The target was ribonuclease H from Rhizobiaceae, and the binder was an 87-residue minibinder.

Target sequence: MTDIFQVYTDGSFDATSRSGGWAIVAFKGDVQIHVASGTTIGSSNNSFEVLSVMRAASWLEAEATGMAAVIWTDSAHVVEGCRRWRFMWRGNGWKRVRSNPHERRRPIPDADVWRELDTLLEHNPLIAIQLCKGHSGISGNEQADAAARSALGLG

Starting binder sequence: GSEYKILFDKIIKKVIKEANQEIEKLKKDGTVSYNKVVNVITKKFDEGIKIVKKTDTDDPELLKEFYVKLFDKLQDILDEFQEELEQ

Here is the predicted structure of the unmutated complex.
């Protein structure tokens, strides 16, 4: 029971600088085995929630290929996107629908990140994306949140 | 055909109106959150699917058009709410 991978994720965004931080904290059983974080330019807090889950899936593909794993996020948007919405988005070419067929179709928000995450999840069907409540005292989520904020200098 | 398209547009308008009403209620109650808005749009997508299944429509292209349009409009609601939070 304790030998599956669990990866906690979080993201943070600073609207002034338009930059955000992402973080992952990985466990195998009860043992923390990895932490990673980074910063980049983005568009919203949700962009970094999605990015953090994509980074977790990428790490799992590299380090735990074919293994059962759970990625924890406090974003219902990311959970529903991974469980249901990505299939709709994929079917629509990762673009919004427009009622005027002569109008150019715009990409969905964070389309490149969603496409990459979709590919990772298709390659790794034993990865589950699950909702955890942010700031609820779950140690891994709190560690990921702190790491994402620290990457931005937000504390 | 085209008679189902008019019906489908009416169903979409009703579902979108109800979604916006639920979100406004959450805002007035002081309980709104991004995750709760996601829950509202997910619920309303499922309700729209249930309503259209009762219409006896057997045209897969019309059904696909309905699902994609409803989904996209509900996603617009979520995007607009996120922009409000970022301001």
């Amino acid at each position: 029971m304790t030998d599956i991978f669990q990866v906690y994720t979080d993201g943070s965004f600073d609207a002034t600088s338009r930059s955000g931080g992402w973080a992952i904290v990985a466990f195998k059983g009860d043992v923390q085995i990895h932490v990673a974080s980074g910063t980049t330019i983005g568009s919203s807090n949700n962009s970094f929630e999605v990015l953090s889950v994509m980074r977790a899936a990428s790490w799992l593909e590299a380090e735990a290929t074919g293994m059962a794993a759970v990625i924890w996020t406090d974003s219902a948007h990311v959970v529903e996107g991974c469980r249901r919405w990505r299939f709709m988005w994929r079917g629509n070419g990762w673009k919004r629908v427009r009622s005027n067929p002569h109008e150019r179709r715009r990409p969905i928000p964070d389309a490149d990140v969603w496409r990459e995450l979709d590919t990772l999840l298709e390659h790794n069907p034993l990865i589950a994306i699950q909702l955890c409540k942010g700031h609820s005292g779950i140690s891994g989520n709190e560690q990921a949140d702190a790491a994402a904020r620290s990457a931005l200098g937000l504390g | 055909g085209s008679e189902y398209k008019i019906l489908f547009d009416k169903i979409i308008k009703k579902v979108i109106k109800e979604a916006n009403q639920e979100i406004e209620k959450l805002k007035k109650d002081g309980t709104v959150s991004y995750n709760k808005v996601v829950n509202v749009i997910t619920k309303k997508f499922d309700e729209g699917i249930k309503i259209v299944k009762k219409t006896d429509t057997d045209d897969p292209e019309l059904l696909k058009e309905f699902y994609v349009k409803l989904f996209d409009k509900l996603q617009d609601i979520l995007d607009e709410f996120q922009e409000e939070l970022e301001q």

All structures and binding effects described here came from computation, and none was measured.

With N35V and E86I in place, the binder was predicted to fall far short of the starting design. N35, in the binder's second helix, had rested against target A76 and hydrogen-bonded to the backbone of D74 and A76. E86, in the third helix, had lain against target F13 and S44 and bonded to the backbone of N45. Neither new side chain can form such bonds, which may explain the loss, although no reliable complex emerged to confirm it. The starting sequence remained the working design.

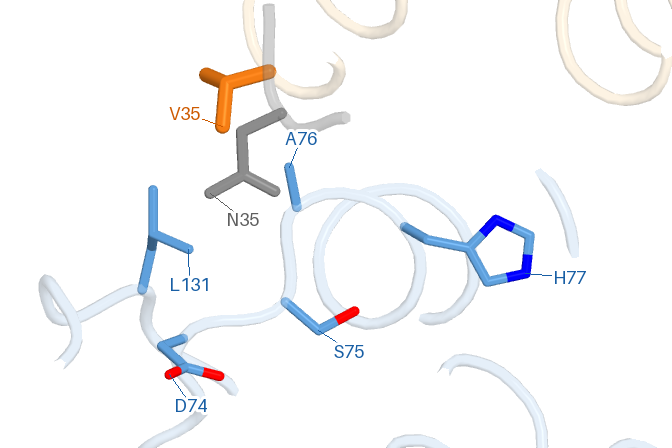
N35V beside target D74, S75, A76 and H77, with the old side chain in gray, the new one in orange and target residues in blue. Dashes in these pictures mark polar contacts in a single prediction; the description keeps to bonds found in a majority of the models.

When D46E and Y67H were applied, predicted binding weakened. The longer glutamate at binder position 46 kept the salt bridge to target R84, and histidine at 67 only grazed target M88, as tyrosine had. Elsewhere, the binder's contacts with target R96 became more polar. These modest differences did not explain the decline, and neither swap was kept.

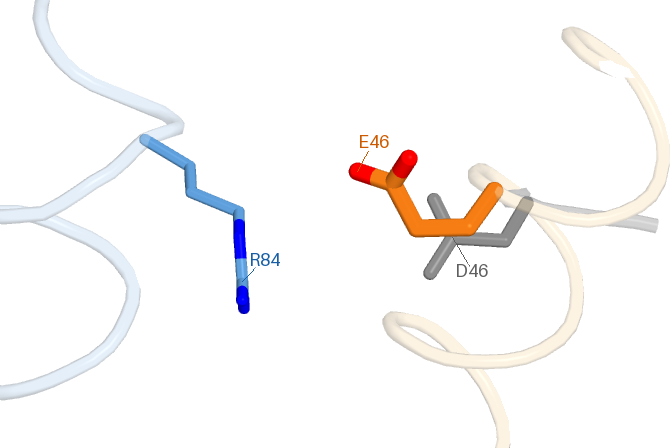
D46E shown with target R84.

The F71A and D79E variant's computed binding fell well below that of the working design. F71, in the third helix, had sat against target W85, M88 and W89, a hydrophobic patch suited to a broad aromatic ring. Alanine no longer reached W89, and although binder F45 and Q75 picked up contacts in the patch, V38 and L78 lost theirs with W85. Binder E79 preserved the salt bridge to target R96 and also touched P109. Removal of the ring was therefore the likelier cause, though it was not tested alone.

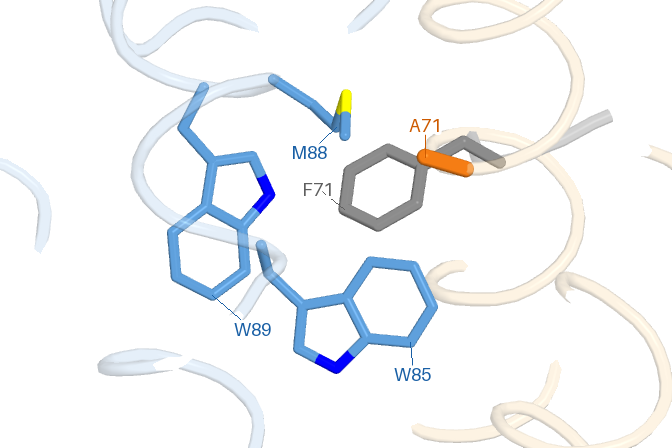
F71A shown with target W85, M88 and W89.

With D72L and Q82T in place, the binder appeared in the model to bind much less well than the working design. Both positions lie in the third helix. D72 had lain against target loop residues R96 and V97 and hydrogen-bonded to the V97 backbone, whereas leucine merely leaned on V97. Q82 had hydrogen-bonded to target S44, but the shorter threonine only brushed target N46. Binder V68 also parted from target N92 and V97. A new salt bridge from binder E83 to target R96 apparently could not offset the lost hydrogen bonds and packing.

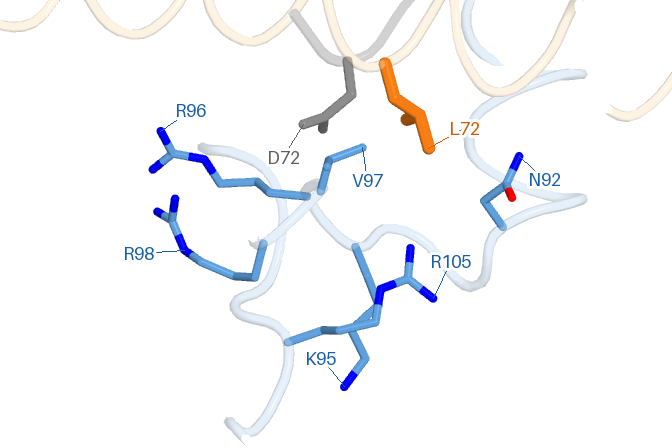
D72L shown with target N92, R96, V97 and R98.

When N35V and Q82Y were applied, expected binding weakened sharply. The complex could not be modelled reliably, so the new contacts were unknown. Valine again removed the amide that had bonded to the target backbone at D74 and A76, while tyrosine put a bulky ring where a flexible glutamine had met target S44. The recurrence of N35V cast suspicion on that swap without clearing Q82Y.

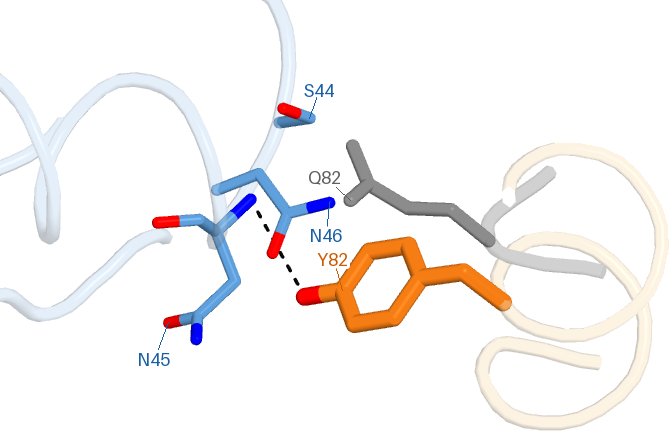
Q82Y shown with target S44, N45 and N46.

The I41F and T42H variant was predicted to underperform the working design. In the second helix, phenylalanine at 41 rested on target W85 much as isoleucine had. Histidine at 42 hydrogen-bonded to target E80 and R84, which threonine had scarcely reached. Binder Y34 also gained a hydrogen bond to target H77, and binder D76 a salt bridge to R96. The contacts thus gave no reason for the decline, and showed that added bonds need not improve a prediction.

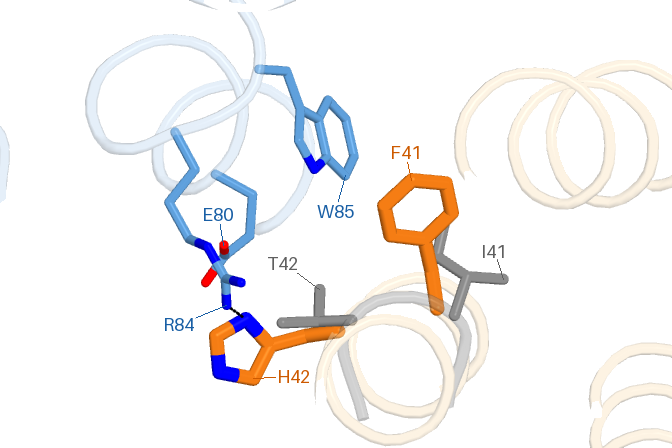
T42H and I41F shown with target E80, R84 and W85.

With N35L and I41V in place, the binder's predicted binding dropped far below that of the working design. No dependable binding arrangement was found. Leucine is close to asparagine in size but cannot hydrogen-bond through its side chain, so the result fitted a need for the amide at binder position 35. Shortening I41 may also have loosened the packing against target W85.

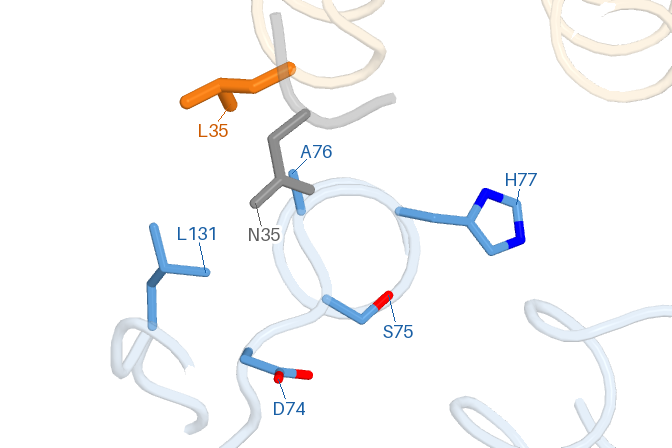
N35L shown with target D74, S75, A76 and H77.

When T42K and E86S were applied, predicted binding strengthened. Where binder T42 had hardly met the target, lysine lay along target E80 and formed a salt bridge with it, as suits a long, positively charged side chain facing an acid. Serine at 86 gave up the glutamate's contacts with target F13, S44 and N45 and just skimmed S43, so those contacts seemed dispensable. Binder F45 settled against target R84 and Q75 against W89, while V68 left N92. The new salt bridge was a plausible source of the gain, but the swaps were not separated. Both were carried into the working design.

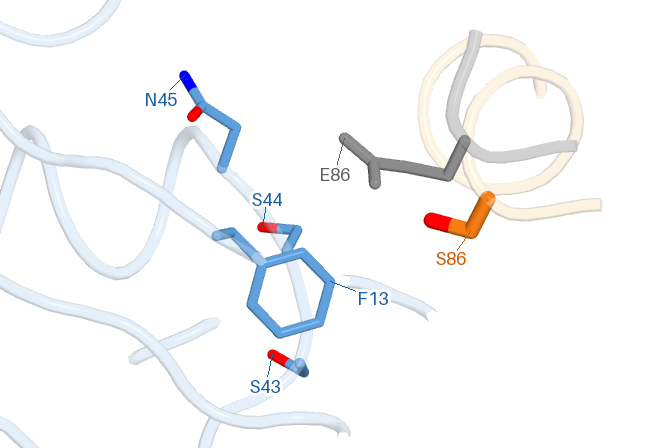
E86S shown with target F13, S43, S44 and N45.

The V38L and Q75W variant's modelled binding was far poorer than that of the new working design. V38, in the second helix, had nestled among target A76, H77 and W85, and Q75, in the third, had contacted target W89 and R96. Both swaps added bulk in the middle of the interface. Crowding was a reasonable explanation, but it could not be checked because the variant had no trustworthy placement on the target.

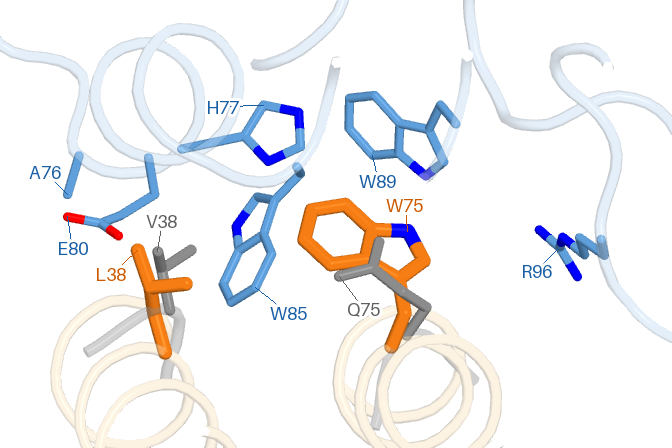
Q75W and V38L shown with target A76, H77, E80, W85, W89 and R96.

With Y34M and K69I in place, the binder was predicted to outbind the working design. Methionine at 34, in the second helix, kept the tyrosine's contact with target N46 but not with H77. Position 69, in the third helix, had no lasting contact with the target as either lysine or isoleucine. The gains appeared around target R96, which lost its packing with binder Q75 but formed salt bridges with binder D72 and D76 and a hydrogen bond to the D72 backbone. Removing a positive charge near these acids may have helped them engage the arginine, or the slimmer methionine may have let the binder settle differently. Both swaps joined the working design.

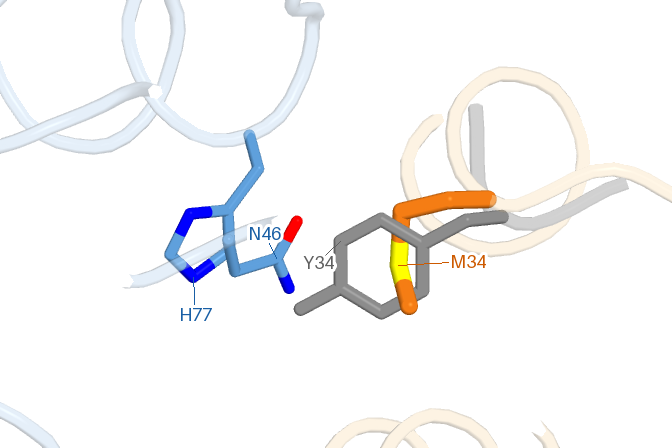
Y34M shown with target N46 and H77.

When V38Y and S86N were applied, computed binding weakened greatly. Tyrosine at 38 kept the valine's partners, reached target E80 and hydrogen-bonded to W85. However, binder I41 lost contact with target W85, V68 with V97 and Q75 with W89, even as F45 and Q75 found other partners. The backbone of binder S86 had by then been bonded to target R18, and asparagine bonded to the S43 backbone instead. Taken with V38L, the result suggested that a larger residue at 38 disturbed the surrounding fit, although both swaps had companions.

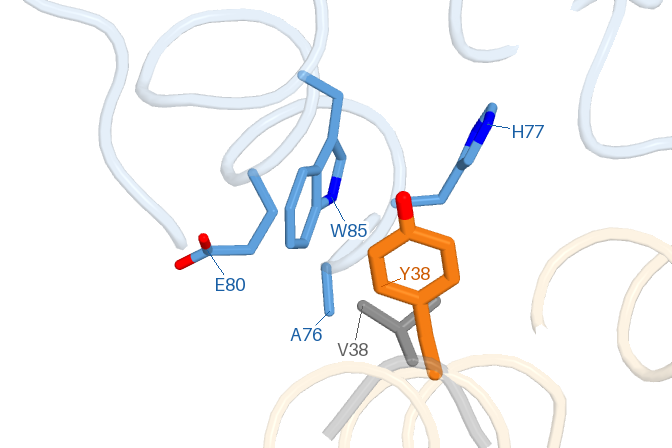
V38Y shown with target A76, H77, E80 and W85.

The K42R and S86D variant's predicted binding roughly paralleled that of the working design. Arginine reproduced the lysine's packing and salt bridge with target E80, suggesting that either long, basic side chain could serve. Aspartate at 86 lost the bond to target R18 and made only glancing contacts nearby. Binder V68 regained target N92 and Q82 bonded to the backbone of target N46, while Q75 left W89. With no clear advantage, the working design kept K42 and S86.

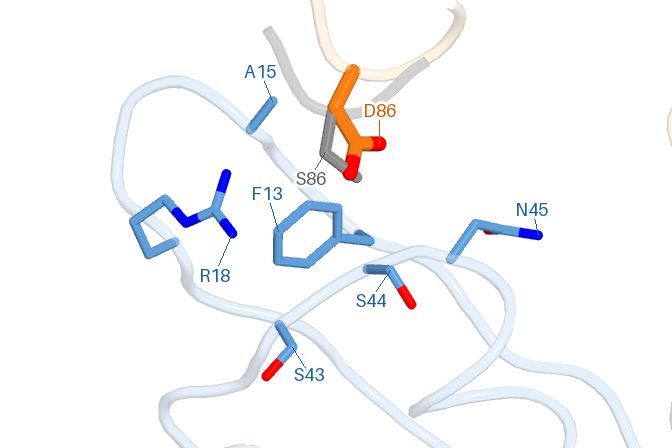
S86D shown with target F13, A15, R18, S43, S44 and N45.

With D46N and S86V in place, the binder was expected to bind far more weakly than the working design. Asparagine kept the shape of binder D46 but not its charge, and the salt bridge to target R84 disappeared. Neither new residue held a stable contact, the binder shifted on the target, and its V68 separated from target V97. Because S86D had shed the R18 bond without evident cost, the lost salt bridge seemed the stronger explanation, though the hydrophobic valine may have contributed.

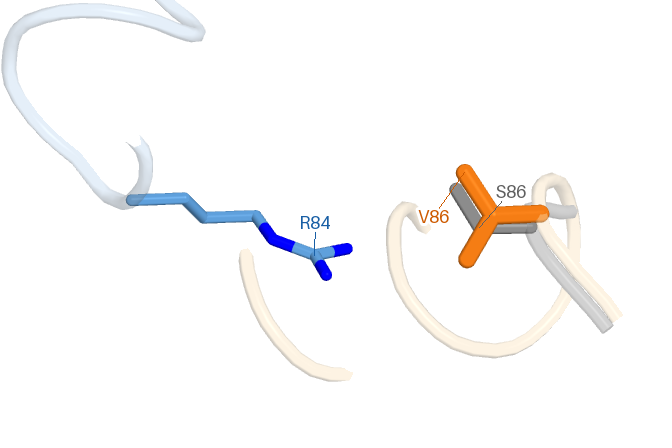
S86V shown with target R84, with the old binder superimposed on the new pose.

When K42Y and L78M were applied, modelled binding weakened substantially. Tyrosine at 42 lay against target E80 and R84 and hydrogen-bonded to R84 but, like the earlier histidine, formed no salt bridge. In the third helix, L78 had spanned target H77 and W85, whereas methionine touched only H77. Binder F45 reached target M88, but M34, V38 and Q75 lost contact with target N46, W85 and W89, respectively. Both the missing charge pair and the thinner hydrophobic packing probably mattered.

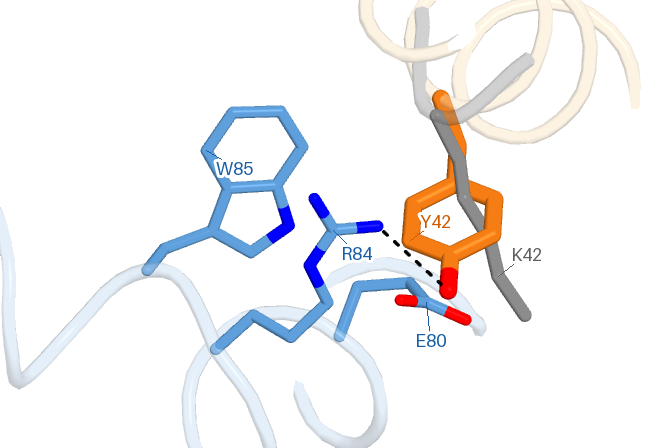
K42Y shown with target E80, R84 and W85.

The D76N and L78F variant's predicted binding fell short of the working design's. Neutralizing binder D76 removed its salt bridge to target R96 and left only a faint contact with R106. Binder D72 also lost its bonds to R96, and S86 its bond to R18, although Q75 gained hydrogen bonds to target W89 and R96. Phenylalanine at 78, like methionine, kept H77 but missed W85, hinting that leucine's branched shape fitted best between them. Either swap could have caused the decline.

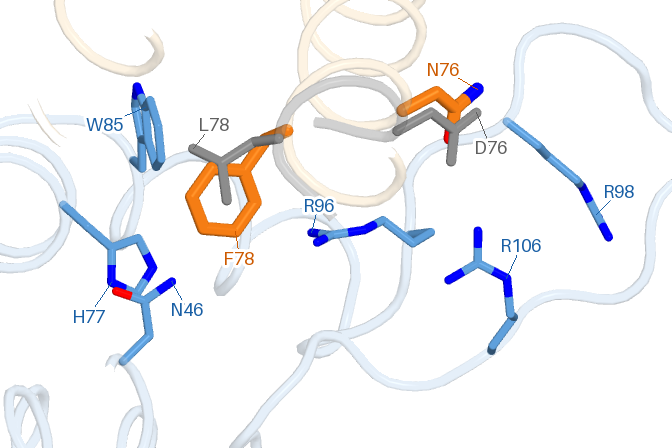
L78F and D76N shown with target N46, H77, W85 and R96.

With N35S and D72P in place, the binder was predicted to trail the working design by a wide margin. No credible complex was obtained. Serine is polar but may have been too short to replace the bonds from binder N35 to the target backbone. Proline removed the carboxylate with which binder D72 had engaged target R96 and V97, and would be expected to distort the third helix.

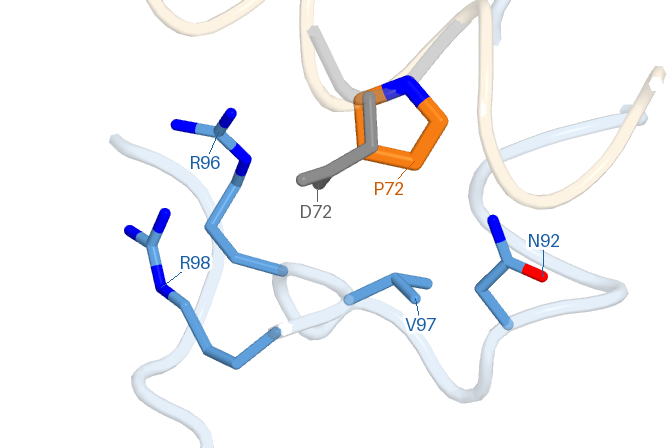
D72P shown with target N92, R96, V97 and R98, with the variant superimposed on the earlier design's pose.

The best design overall carried Y34M, T42K, K69I and E86S. Its predicted binding was far better than that of the starting design, and its interface was modelled with confidence.

Final binder sequence: GSEYKILFDKIIKKVIKEANQEIEKLKKDGTVSMNKVVNVIKKKFDEGIKIVKKTDTDDPELLKEFYVILFDKLQDILDEFQEELSQ

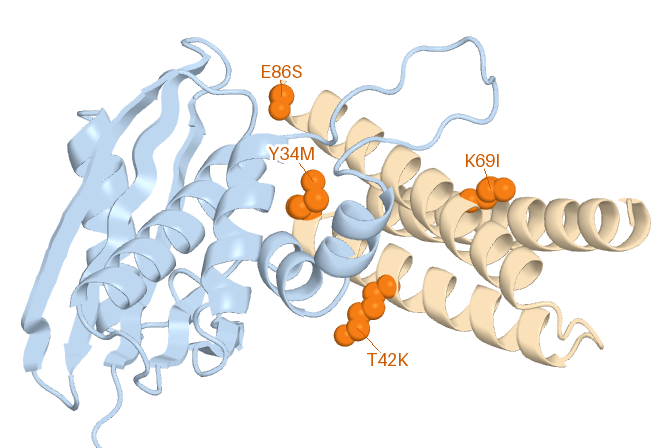
The whole final complex, with the target in pale blue, the binder in pale orange and the side chains that differ from the start as orange spheres.

Although every swap was tested in a pair, the predictions consistently favored a closely fitted hydrophobic center. This comprised an aromatic F71 against target W85, M88 and W89, a small V38 among target A76, H77 and W85, and the branched I41 and L78 against W85. Around it they favored complementary charges: lysine or arginine at binder position 42 for target E80, aspartate at 46 for target R84, and aspartates at 72, 76 and 79 for target R96. They also favored amides at 35, to bond with the target backbone at D74 and A76, and at 82, beside target S44 and N46. Methionine at 34 and isoleucine at 69 were favored together, and serine or aspartate was accommodated at 86. The changes to avoid, on these predictions, were replacing N35 or D72, enlarging V38, removing the F71 ring, neutralizing the charged positions, and placing hydrophobic residues at 86.